Side-chain swaps in a minibinder against a Rhodanobacter DUF2384 protein

The target is a DUF2384 domain-containing protein from an unclassified Rhodanobacter.

Target sequence: MGSSIESRRDEAIPSLPADERQAVFRAALRIERDPREATGWYLHTRIAELDDLTAAQLVACGRAAEVMRFLEAVCSGARD

Starting binder sequence: MSRERAAALEAALRRLLDRLYRLLRRARAGAYEHPNELARSIENTINELREFMEEAEGNEEGMIDIIIFYEFEVEVLRAAA

Computed backbone of the complex, before any changes:
């Protein structure tokens, strides 16, 4: 993922370099469209399938990819 | 809306976004002694951006997404405090 930073689209408007926290939050927003609820989920909701850890804890432990796969599975099942 | 007014609004928007970008770079680099102070600086800049959008009647969806993203970063900073 060395070239995952897409600065050309957002050069006039600062777009932060992608980091795992940003990617997880954006994926969560596809499922929970209320940003306050998505933020609360990221910080406080433990994910039973992932050792009862929150997304924030998993990202801090270097396990963001597992959170991303979990969210993609939920999103694919919901589709919308 | 005149071209001069549009250019002034765009310049103001760019200054606010540049400030937000610099503040988040500090947060990600851990270049802060007081997470709550940095979070407050980001919040204040977001509030200026919201006022700007209301005055300019610019409700571009991309700008709304930027605000949402930075508000998320503020809460992450507060949780780290």
């Amino acid at each position: 993922m060395g070239s995952s930073i897409e600065s050309r689209r957002d050069e006039a408007i600062p777009s932060l370099p992608a980091d795992e926290r940003q990617a997880v939050f954006r994926a969560a927003l596809r499922i929970e469209r209320d940003p306050r609820e998505a933020t609360g989920w990221y910080l406080h909701t433990r994910i039973a399938e992932l050792d009862d850890l929150t997304a924030a804890q998993l990202v801090a432990c270097g396990r963001a990819a597992e959170v991303m796969r979990f969210l993609e599975a939920v999103c694919s099942g919901a589709r919308d | 809306m005149s071209r001069e007014r549009a250019a002034a609004l765009e310049a103001a928007l760019r200054r606010l976004l540049d400030r937000l970008y610099r503040l988040l770079r500090r947060a990600r680099a851990g270049a802060y002694e007081h997470p709550n102070e940095l979070a407050r600086s980001i919040e204040n800049t977001i509030n200026e951006l919201r006022e700007f959008m209301e005055e300019a009647e610019g409700n571009e969806e991309g700008m709304i997404d930027i605000i949402i993203f930075y508000e998320f970063e503020v809460e992450v900073l507060r949780a780290a405090a």

All structures and binding effects here come from computation, and none has been measured.

1. The first mutant is A79V, in binder helix 3, where the alanine rests against target L43. For this variant, the interface is predicted to bind worse, so the starting design remains the running best. Valine still touches target L43, but the binder shifts its position. Its branched side chain may be awkward to fit here, and it also favors a helix less than alanine does.

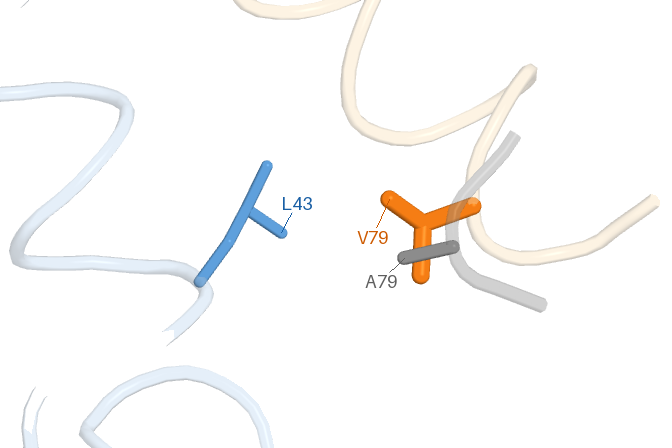
A79V beside target L43, with the old side chain in gray, the new one in orange and the target residue in blue. Each close-up shows one of several predicted models, with close polar atoms joined by dashes; the description keeps to bonds found in a majority of the models.

2. R28E/F72R changes two helices. In helix 1, binder R28 touches target L16, forms a salt bridge with D19 and hydrogen-bonds to the backbone of P17, while lying near the like-charged R21. In helix 3, binder F72 nestles against target R21, F25, T39 and Y42. Computed binding is far weaker, and both swaps are dropped. No reliable bound arrangement emerges. Reversing a salt-bridge charge and putting a charge in an aromatic site could each be harmful, but their effects cannot be separated.

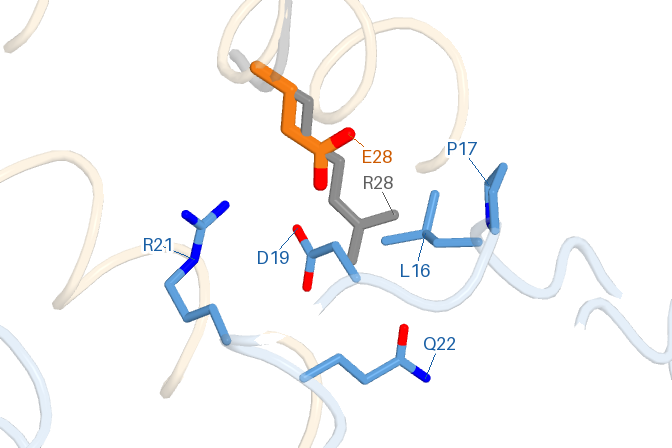
R28E overlaid on the earlier design's pose, with target L16, P17, D19, R21 and Q22.

3. E73L replaces a helix 3 glutamate that forms a salt bridge with target R21. The modelled complex binds far less tightly than the running best, so E73 stays. The mutant cannot be placed on the target with any certainty. Leucine offers nothing to pair with the arginine's charge, which suggests that this position needs a polar, preferably acidic, side chain.

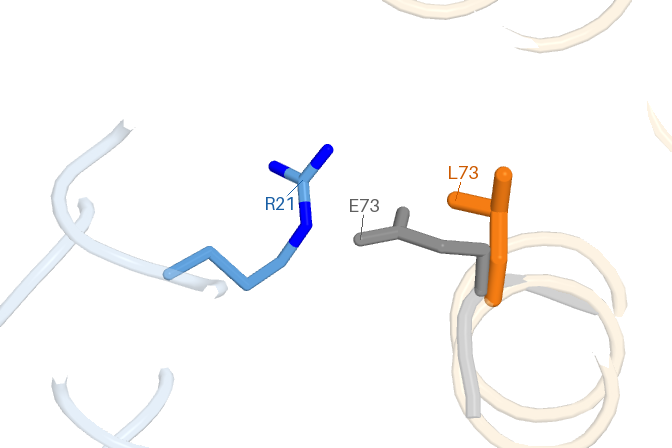
E73L overlaid on the earlier design's pose, next to target R21.

4. F72I changes only the binder ring that sits among target R21, F25, T39 and Y42. Predicted target engagement is greatly reduced relative to the running best, and the swap is discarded. There is no dependable structure to inspect. Being hydrophobic is apparently not enough: a short, branched isoleucine probably cannot cover the surface that a flat phenyl ring spans.

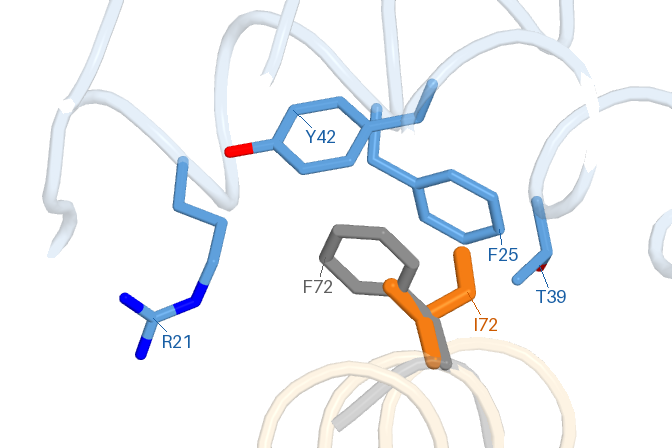
F72I overlaid on the earlier design's pose, among target R21, F25, T39 and Y42.

5. Y32D alters a binder loop residue that has no lasting contact with the target. The swap enhances predicted affinity and becomes part of the running best. The aspartate makes no lasting contact either, but the binder repositions. Its F52 now meets target S15, L16 and P17, while its Y21 leaves target P14 and its R28 stops leaning on target L16. The benefit seems indirect, and the contacts do not show why the loop change moves the binder.

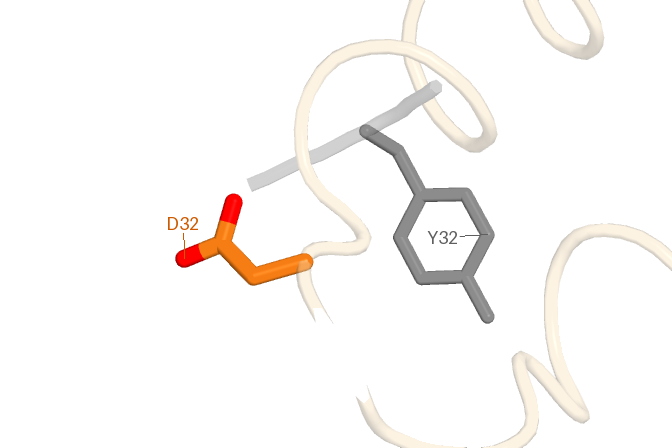
Y32D with the old binder overlaid on the new pose, and no target residue near enough to draw.

6. E55L, made on the Y32D design, replaces a helix 2 glutamate that does not consistently touch the target. This binder is a stronger predicted hit, making Y32D/E55L the running best. Leucine has no steady partner either. Elsewhere, binder F69 trades target F25 and R26 for P17, and binder F72 picks up target Q22. Leucine might stabilize the helix or remove an unhelpful charge, though the contacts leave the cause open.

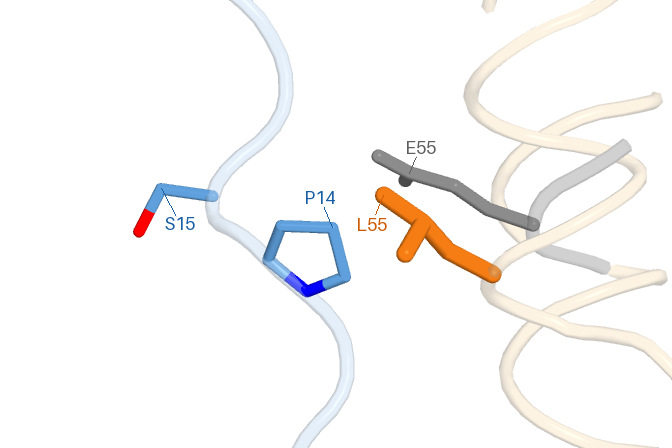
E55L shown with target P14 and S15.

7. Next is F52K/E73D. Binder F52, in helix 2, lies along target P14, S15, L16 and P17. Binder E73 pairs with target R21, hydrogen-bonds to Q22 and sits near the like-charged D19. The modelled interface binds worse, and neither swap is kept. The lysine only grazes target Q22, while the aspartate retains the salt bridge and hydrogen bond. The binder shifts, moving its F69 from target L16 and P17 to F25 and R26 and breaking a backbone hydrogen bond with target Q22. Losing the F52 ring is a plausible cause, but is not tested alone.

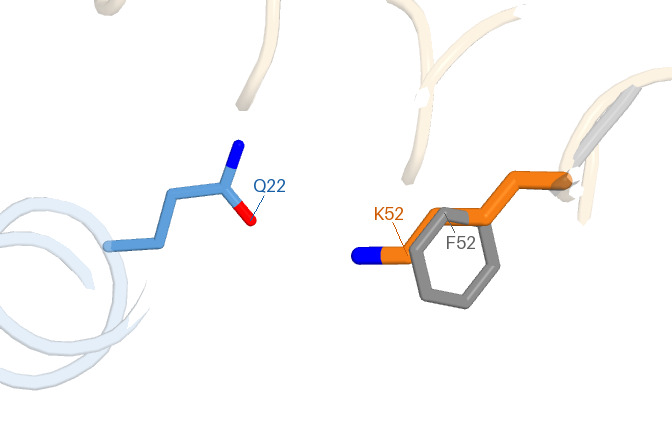
F52K with the old binder overlaid on the new pose, near target Q22.

8. H34G/E73D combines a swap at a loop histidine, which has no regular target contact, with the same shortening of the acid that engages target R21 and Q22. The computation gives far weaker binding, so Y32D/E55L stands. No trustworthy placement is found. Glycine could loosen the binder's loop, the shorter acid could weaken its hold, or the two could act together.

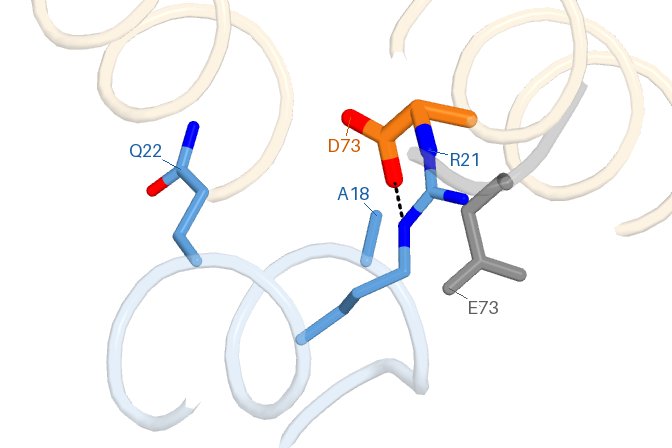
The E73D swap of this pair, with target A18, R21 and Q22.

9. In S41D/F69I, the helix 2 serine has no steady target partner, while the helix 3 phenylalanine touches target L16, P17 and Q22 and has a backbone hydrogen bond with Q22. The complex is predicted to bind more tightly than the running best, and both swaps carry forward alongside Y32D/E55L. In the shifted complex, binder D41 touches target P17 and forms a salt bridge with R21, and binder I69 lies against target Q22, F25 and R26. Binder F52 loses target L16, binder F72 loses target Q22, and binder E48 replaces E73 as the acid near target D19. A second acid at the target's arginine and a better fit at binder position 69 may both help, but neither is isolated.

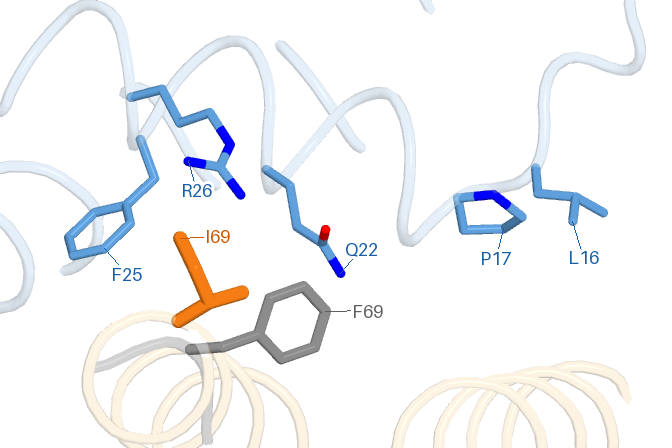
F69I with target L16, P17, Q22, F25 and R26.

10. Y70H replaces a helix 3 tyrosine that only brushes target Q22. Modelled engagement falls far below that of the running best, so the tyrosine stays. The mutant has no well-defined binding position, and such a light contact does not explain so large a loss. The tyrosine may instead support the binder's own helices in a way that the smaller, more polar histidine cannot.

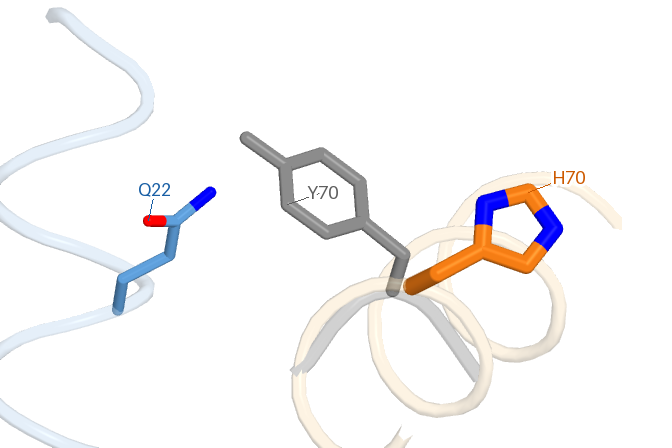
Y70H next to target Q22.

11. E73D now comes alone, at the binder glutamate that pairs with target R21 and both touches and hydrogen-bonds to target Q22. The swap is about neutral for predicted affinity, and the running best keeps E73. Aspartate preserves those interactions, while binder T45 gains a hydrogen bond to target R21 and binder L77 settles against the same arginine. Set beside E73L, this suggests that the acid matters more than its length. It also points toward F52K and H34G in mutants 7 and 8, although those had a different background.

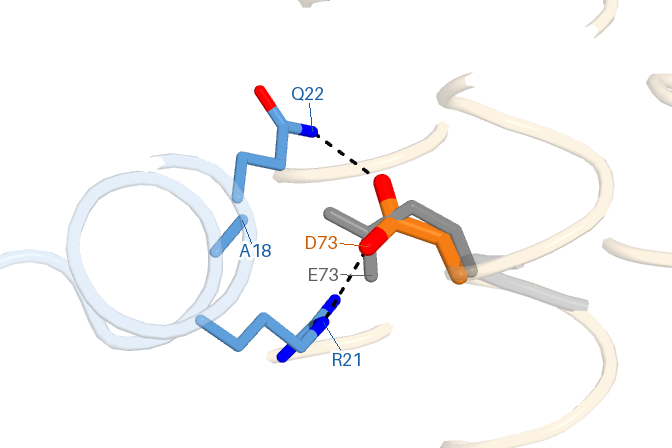
E73D with target A18, R21 and Q22.

12. L77R changes a helix 3 leucine in glancing contact with target R21. This binder is a far weaker predicted hit than the running best and is set aside. It yields no convincing complex. A likely explanation is that the added positive charge repels target R21 or competes for the binder acids that hold it.

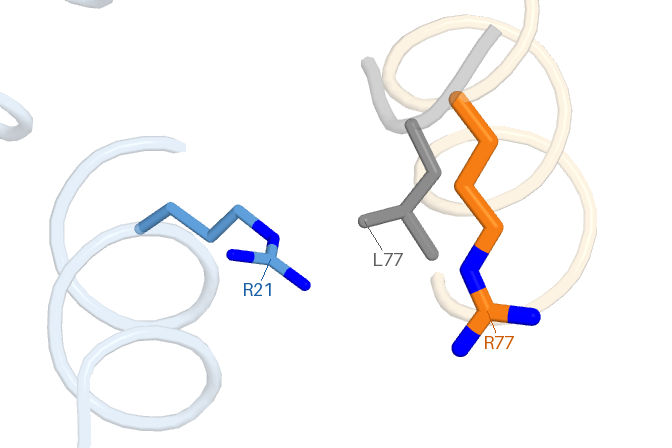
L77R beside target R21.

13. E75Y replaces the helix 3 glutamate that lies against target T39. The interface is expected to bind far worse, so E75 is retained. How the mutant would sit on the target is unresolved. The glutamate has no salt bridge to the target to lose, so the trouble may be the bulk of a rigid ring where a flexible chain fitted.

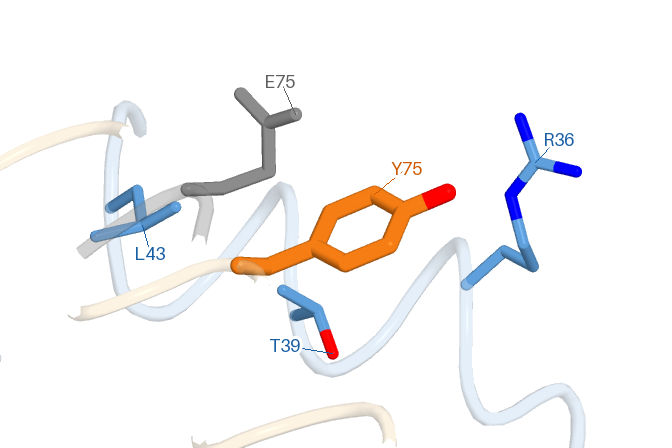
E75Y with target R36, T39 and L43.

14. F72N puts a small amide in place of the binder ring contacting target R21, F25, T39 and Y42. Binding is computed to be far weaker, and F72 remains. The prediction settles on no clear arrangement. With both isoleucine and asparagine faring badly as single swaps, the common factor appears to be loss of the broad aromatic face.

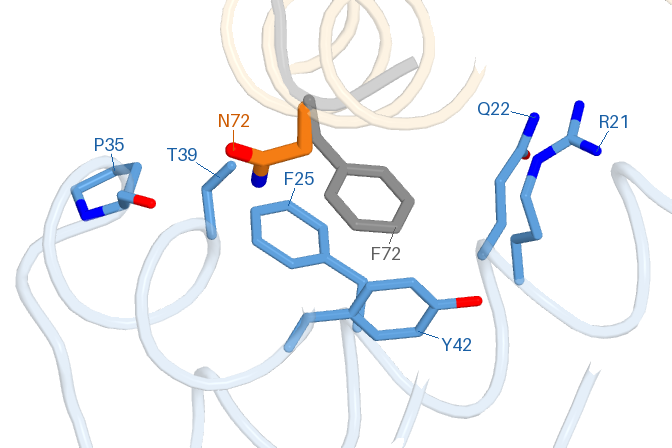
F72N overlaid on the earlier design's pose, among target R21, Q22, F25, P35, T39 and Y42.

15. L77F revisits the binder leucine that just reaches target R21. The modelled complex binds about as tightly as the running best, which keeps L77. Phenylalanine makes fuller contact with the arginine, without a clear benefit. Since a large ring is tolerated, charge is a more likely explanation than size for the L77R result.

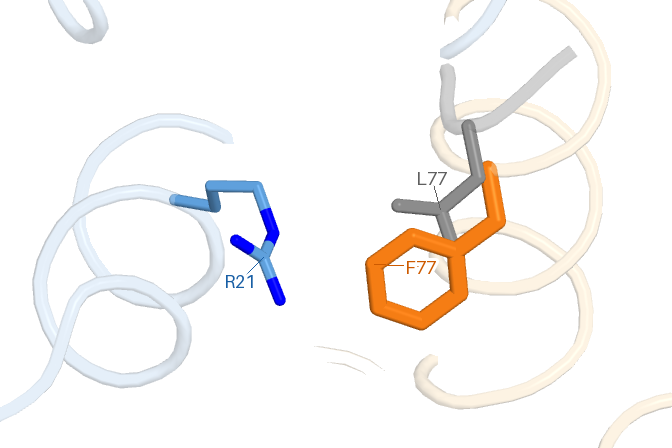
L77F beside target R21.

16. D65E lengthens a helix 3 acid that has no persistent target contact. Predicted engagement is comparable to the running best, and the swap is not adopted. Glutamate skims target R26, while binder T45 gains a hydrogen bond to target R21 and binder E73 adds packing against it. The new acid forms no salt bridge, which may be why it changes so little.

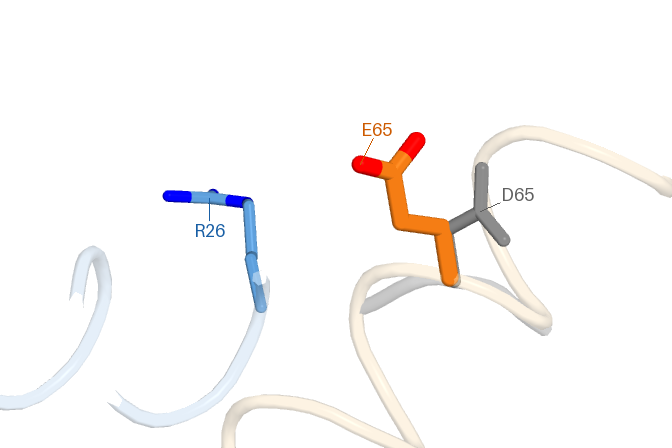
D65E near target R26.

17. D41E lengthens the helix 2 aspartate that touches target P17 and pairs with target R21. The swap reduces predicted affinity, so D41 stays. Glutamate keeps the salt bridge but loses the proline contact, and the binder shifts. The shorter acid probably suits the spacing, letting one side chain meet both target residues.

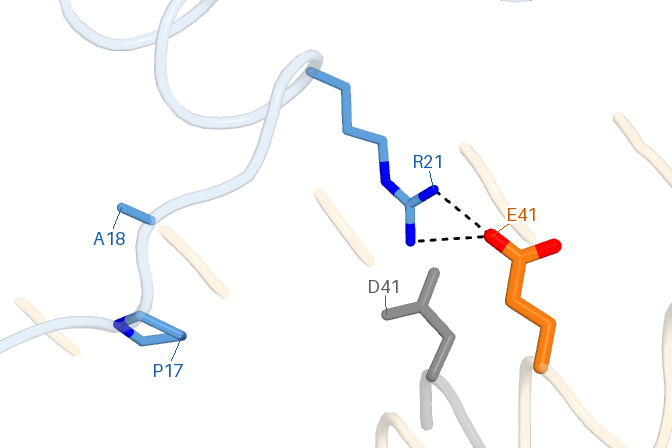
D41E with target P17, A18 and R21.

The best design overall is mutant 9, which carries Y32D/S41D/E55L/F69I. It is predicted to bind far better than the start, and its interface is modelled with confidence.

Final binder sequence: MSRERAAALEAALRRLLDRLYRLLRRARAGADEHPNELARDIENTINELREFMELAEGNEEGMIDIIIIYEFEVEVLRAAA

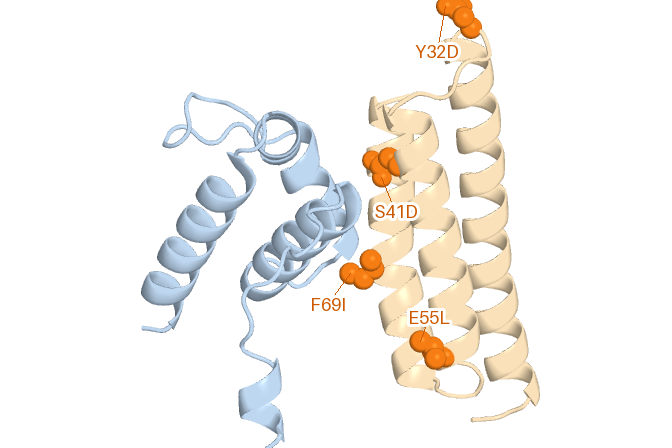
The whole final complex, with the target in pale blue, the binder in pale orange and side chains that differ from the start as orange spheres.

The predictions favor a binder that lays hydrophobic side chains from helix 3 against the target's helices. At the center is aromatic F72, contacting target R21, F25, T39 and Y42. Branched aliphatic residues surround it: binder I68 on target F25 and P35, binder I69 on target Q22, F25 and R26, and binder V76 on target R21 and Y42. Binder E75 adds contact with target T39.

They also favor acids around target R21. Binder position 41 prefers aspartate to glutamate, while position 73 accepts either in the final background and also hydrogen-bonds to target Q22. Nearby, binder position 77 tolerates leucine or phenylalanine. Binder D32, L55 and Y70 are favored over the alternatives compared here despite little or no direct contact.

The predictions argue against removing the ring at binder position 72 or the acid at 73, placing a positive charge at 77, and using tyrosine at 75 or histidine at 70. In the starting background, they also prefer alanine to valine at 79.